The starting design is a helical minibinder of 88 residues that lays its second and third helices against a bacterial target, the YchJ-like middle NTF2-like domain-containing protein. Every structure and effect described here comes from computer prediction rather than measurement.

Target sequence: MTKEKLCPCGSKLKYDNCCQIFIDRIKLPKTPEQLMRSRYTAYSMANIDYIQETMCGDALQDFDALDARNWAQSVKWLKLEVVRSNMSTEYTGIVEFIAYYRYHNKKHRLHEVSQFELIDQRWYYTGQLNL

Starting binder: NRRLRRAKRAMRRFMRRVGERVGELLELASPPFIKHLASTIRRKIRKFSRAAKSMDNLEEYLREAERVRKSLQRMLRRLEEEVEAALQ

At the start of helix 2, the binder's P32, F33 and H36 settle into a largely aromatic patch formed by the target's W71, Y101, Y103, H108 and L110. Further along, binder T40, R43 and K47 meet the target's acidic D64 and D67. On helix 3, binder S71, R74 and M75 gather around target D62, with R74 also reaching target D58, while R78 pairs with target E112. Each step changes the reference, meaning the best design so far, and is judged against it.

Step 1 makes the changes A52Q, E82R and A85E, under which the interface is predicted to become much weaker. None of the original residues, A52 in helix 2 or E82 and A85 in helix 3, has a steady contact with the target. The variant cannot be placed with confidence, so there are no new contacts to read, and the old ones do not explain the loss. The starting design remains the reference.

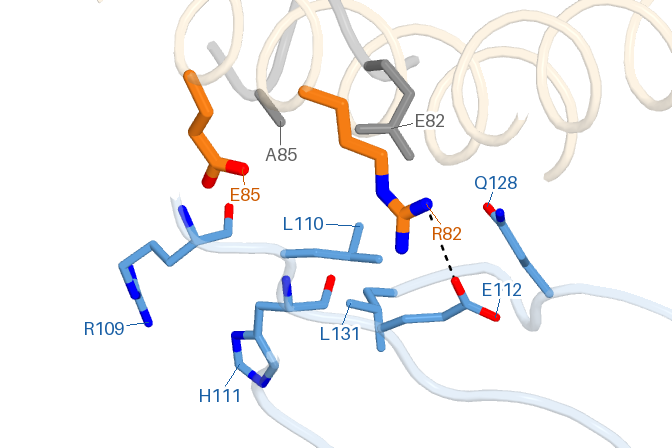
E82R and A85E are shown near target H111, E112, Q128 and L131, with old side chains in gray, new ones in orange and target residues in blue. Throughout, dashed lines are the polar contacts of just the one model drawn; the text follows the consensus of the predictions, so the two can differ.

Step 2 combines R67K with E82R and A85E, and the expected effect on affinity is strongly detrimental. R67, in helix 3, only grazes target Q61, and lysine keeps its charge, yet no reliable pose emerges. It is tempting to blame the two changes shared with step 1, but neither has been tested alone. The reference stays.

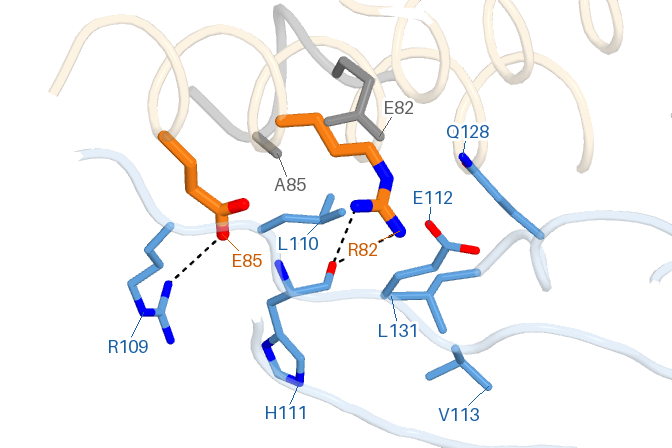
E82R and A85E are shown with target R109 through V113, Q128 and L131.

Step 3 gives the P32Q, H36M and E82G variant, modelled as a far weaker binder than the reference. P32 normally rests against target Y101, Y103 and H108, and H36 against target D67 and W71. Trading these compact rings for flexible chains may loosen the fit, and glycine may destabilize helix 3. With no trustworthy pose, both ideas remain inferences, and the changes are dropped.

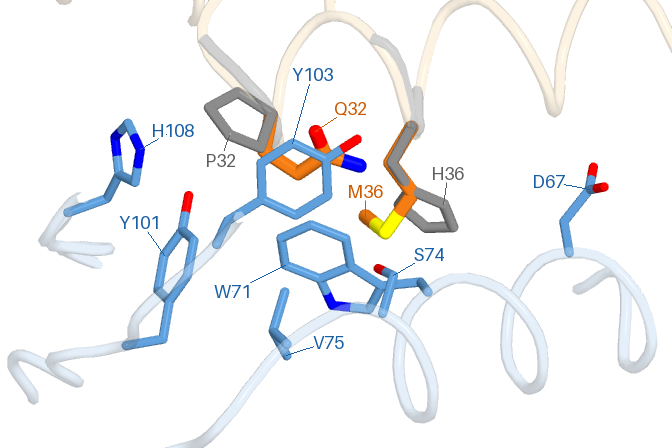
P32Q and H36M are laid onto the earlier design's pose beside target D67, W71, Y101, Y103 and H108.

In step 4, the S39N, R74K and M75Y variant is computed to bind much less tightly than the reference. S39, in helix 2, only brushes target D67, but R74 forms salt bridges with target D58 and D62, and M75 leans on the latter. Lysine may span those carboxylates less well than arginine's broad guanidinium group, and tyrosine may crowd the site. The variant's placement is uncertain, and it is set aside.

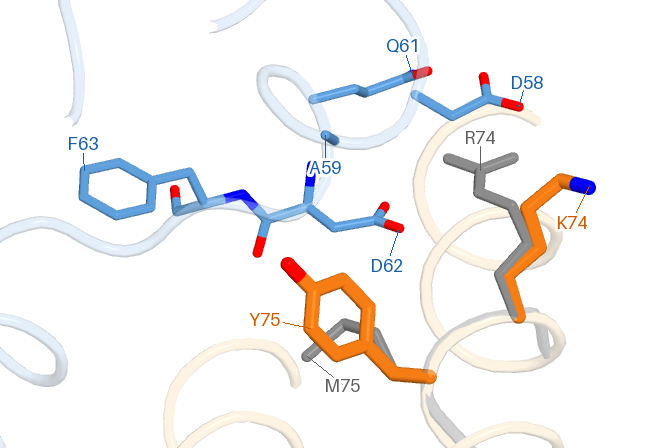
R74K and M75Y are overlaid on the earlier pose near target D58, Q61 and D62.

Step 5 tries H36V, S71K and R74L, whose likely effect is that binding gets far weaker. In the reference, S71 hydrogen-bonds to target D62, next to the salt bridges of R74. Leucine cannot make those bridges, and valine offers target W71 less surface than histidine does. The new lysine supplies a positive charge nearby, but the variant still finds no dependable pose, and the reference holds.

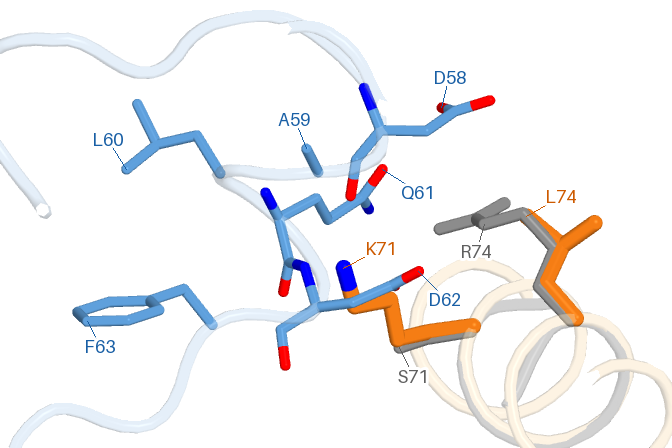
R74L and S71K are placed on the earlier pose alongside target D58 through F63.

Under P32Y, S71Y and M75H, in step 6, the modelled interface becomes much weaker. Tyrosine is far bulkier than either the proline in the target's aromatic patch or the serine bonded to target D62, and histidine is less pliable than M75. Crowding is a plausible cause, though the pose is too uncertain to show it. Nothing is carried forward.

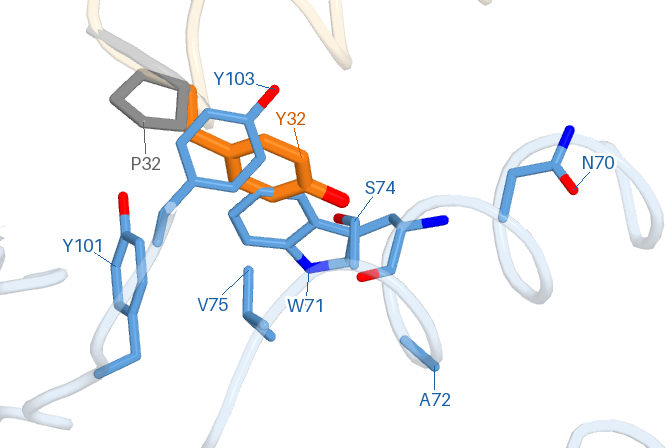
P32Y is superimposed on the earlier pose among target W71, S74, V75, Y101 and Y103.

Step 7 brings S39T, R63E and E81Q, and the predicted effect on affinity is severely detrimental. S39 lightly touches target D67. In helix 3, E81 lightly touches target N130 and R63 has no steady partner. These sparse contacts do not account for the loss of a clear pose, although R63E makes the binder less positive, which may matter near an acidic surface. The reference is unchanged.

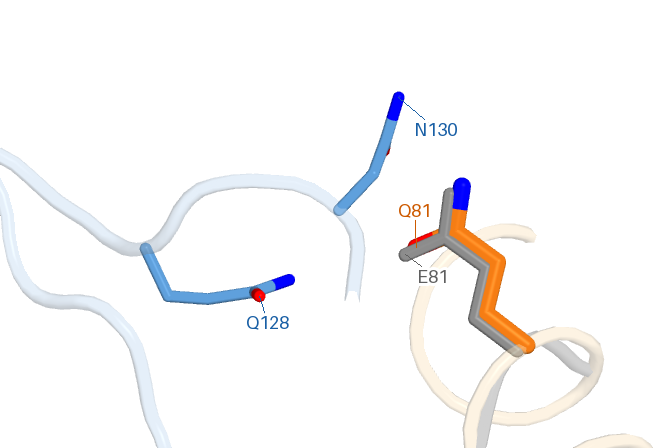
E81Q is laid onto the earlier pose next to target Q128 and N130.

The F33Y, K47A and R74L variant of step 8 is expected to be a much weaker binder than the reference. F33 sits against target W71 and L110, a nonpolar setting where an added hydroxyl may be costly. The other changes remove the charges that pair K47 with target D64 and R74 with target D58 and D62. Any of these could contribute, and the variant, which has no reliable placement, is discarded.

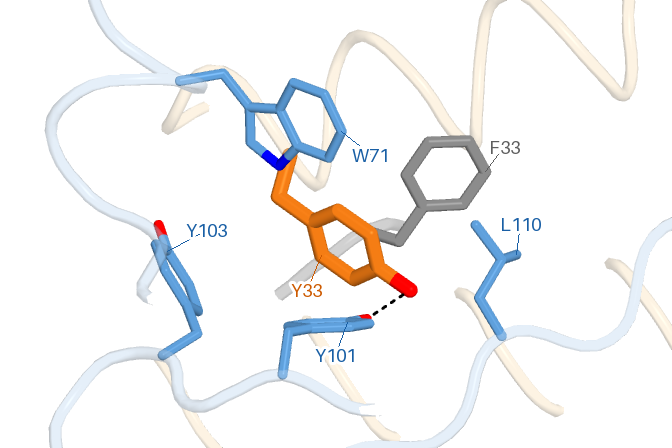
F33Y is shown among target W71, Y101, Y103 and L110.

With T40N, R74E and E81T, the step 9 variant is predicted to bind far less tightly than the reference. T40 hydrogen-bonds to target D67, a geometry that asparagine may not reproduce, while E81 has little contact to lose. R74E puts a negative charge where target D58 and D62 would probably repel it. No convincing pose appears, and the reference stands.

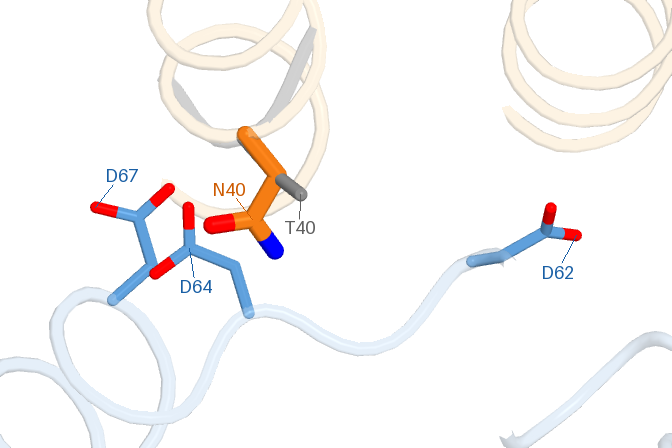
T40N is overlaid on the earlier pose near target D62, D64 and D67.

Step 10 makes M11F, R63E and E82K, and the expected result is that binding gets much weaker. M11 lies in helix 1, and none of the three original residues steadily touches the target. The variant has no settled pose, so contacts offer no explanation. An effect on the binder's own packing or charge distribution is possible. These changes are not kept.

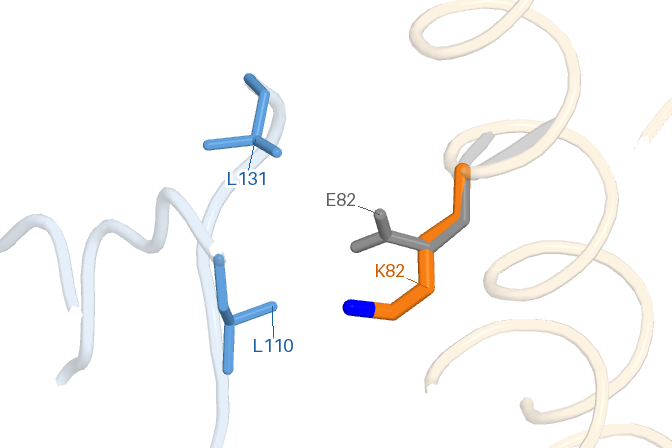
E82K is placed on the earlier pose beside target L110 and L131.

Under R3E, L79V and E82R, in step 11, the interface is predicted to become much stronger. Positions 3, in helix 1, and 79, in helix 3, have no steady target contact before or after. Where E82 had none either, R82 forms a salt bridge with target E112 and hydrogen bonds to target Q128 and the backbone of target H111. Arginine suits this strand surface because it combines reach, positive charge and several hydrogen-bond donors. Elsewhere, F33 gains a backbone hydrogen bond to target Y101, and R43 loses its salt bridge with target D67.

R82 is the visible gain, but the same change was part of steps 1 and 2, so its value appears to depend on its companions. R3E or L79V may help indirectly, or the earlier partners may have interfered. All three changes are carried forward into the new reference.

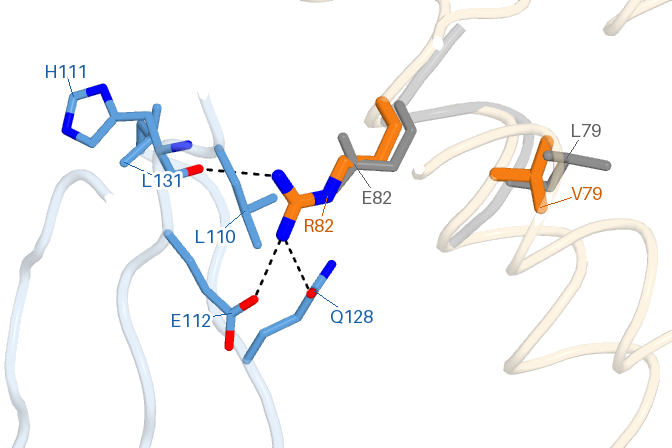
E82R and L79V are shown with target L110, H111, E112, Q128 and L131.

Step 12 applies T40S, R67M and E81F, and the computed effect on affinity is strongly detrimental. In the current reference, T40 hydrogen-bonds to target D67, R67 rests on target Q61, and E81 hydrogen-bonds to target N130. Serine keeps a hydroxyl, but methionine gives up a charge and the phenylalanine ring cannot replace the bond made by E81. The variant cannot be confidently positioned, and the step 11 design remains the reference.

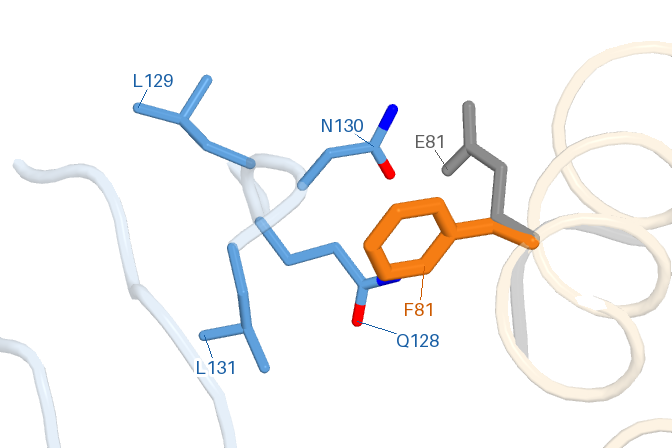
E81F is superimposed on the earlier pose by target Q128, L129, N130 and L131.

Step 13 yields the R43E, R74K and M75Q variant, a far weaker binder than the reference in the prediction. R43 lies along target D64 and L66 and forms a salt bridge with the aspartate, so glutamate probably turns attraction into repulsion. The other changes again alter the residues covering target D58 and D62. No firm pose results, and the variant is dropped.

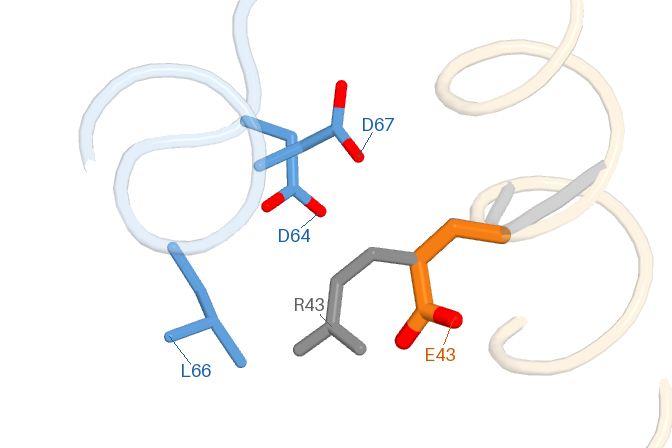
R43E is laid onto the earlier pose near target D64, L66 and D67.

In step 14, the R43V, R78N and R82N variant is modelled as binding much less tightly than the reference. Valine cannot pair with target D64 as R43 does. R78 and R82 each engage target E112 and Q128, and asparagine, though polar, is uncharged and probably too short to stand in for them. The variant's placement is unresolved, and the reference is retained.

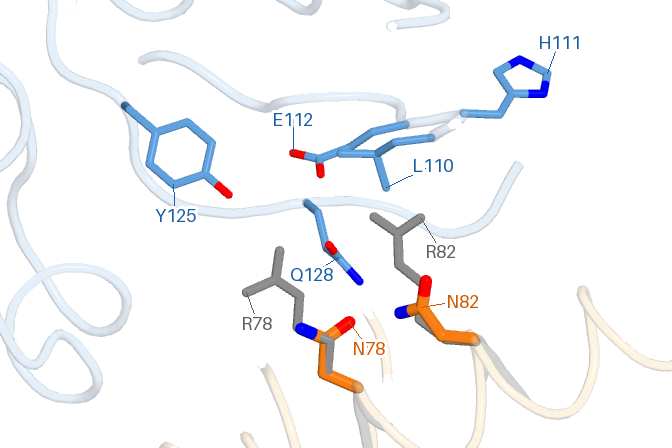
R82N and R78N are overlaid on the earlier pose with target H111, E112, Y125 and Q128.

Step 15 tries P31D, E81Q and A85E, whose predicted effect is that binding gets stronger. P31, in the loop before helix 2, has no steady contact, whereas D31 just reaches target H108. Q81 keeps the hydrogen bond to target N130 and now also nestles against it. E85 rests on target L131, presumably through the nonpolar part of a side chain longer than alanine's. R82, meanwhile, loses its hydrogen bond to target Q128.

A closer fit to the end of the target chain may explain the gain. However, E81Q and A85E both appeared in variants that fared poorly, so neither can be called helpful on its own. All three changes enter the reference.

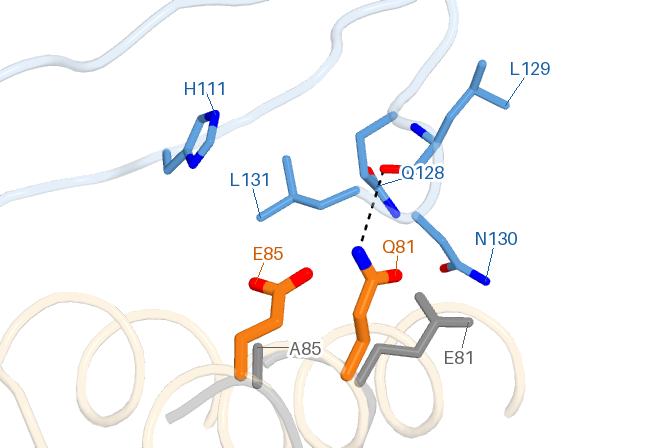
E81Q and A85E are shown beside target H111 and Q128 through L131.

Under S71N, R74H and R78T, in step 16, the interface is expected to become much weaker. N71 hydrogen-bonds to target D58, where S71 bonded to target D62. H74 leaves both aspartates for target Q128, L129 and N130. T78 touches target Q128 and bonds to target N130, but the salt bridge to target E112 is gone.

The binder seems to shift as a whole. D31 gains hydrogen bonds to target Y101 and H108, and H36 to target D67, while P32 comes away from target H108, and the S39 bond and T40 backbone bond to target D67 disappear. The new polar contacts apparently fail to repay the lost salt bridges, and the changes are not kept.

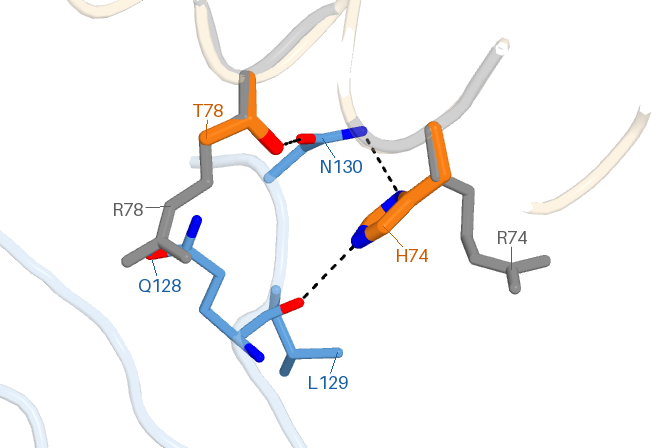
R74H and R78T are shown near target Q128, L129 and N130, with the old binder laid onto the new pose.

The best design overall is that of step 15, carrying R3E, P31D, L79V, E81Q, E82R and A85E. Its interface is confidently modelled, and it is predicted to bind far better than the start.

Final binder: NRELRRAKRAMRRFMRRVGERVGELLELASDPFIKHLASTIRRKIRKFSRAAKSMDNLEEYLREAERVRKSLQRMLRRVEQRVEEALQ

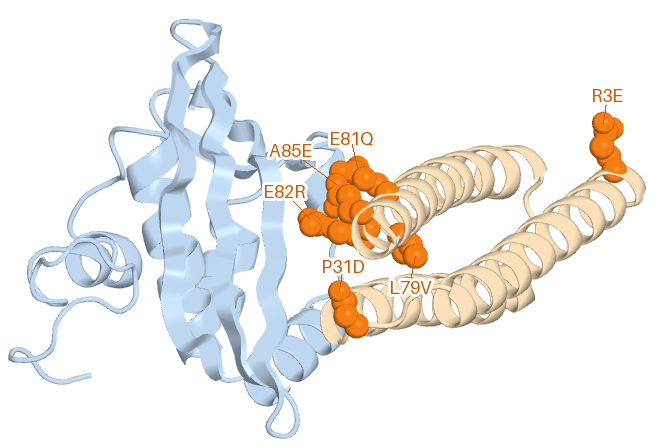
The whole final complex is shown with the target in pale blue, the binder in pale orange and the side chains that differ from the start as orange spheres.

For this target, the predictions favor compact rings at binder positions 32, 33 and 36, fitted to the patch around target W71, Y101 and Y103. Along the acidic surface they favor long, positive side chains: R43 and K47 for target D64, R74 for target D58 and D62, and R78 and R82 for target E112. Between these sit small hydroxyl residues, S39 and T40 at target D67 and S71 at target D62, with flexible M75 alongside. Q81 and E85 extend the contact to target N130 and L131.

The predictions disfavor neutralizing or reversing the interface's positive charges, or putting bulky side chains in place of its small ones. Every variant that replaces R74 fares much worse, even those using lysine. Because the changes always come in groups, these preferences are inferences, and the safest course they suggest is to keep the favored changes together, including those with no steady target contact.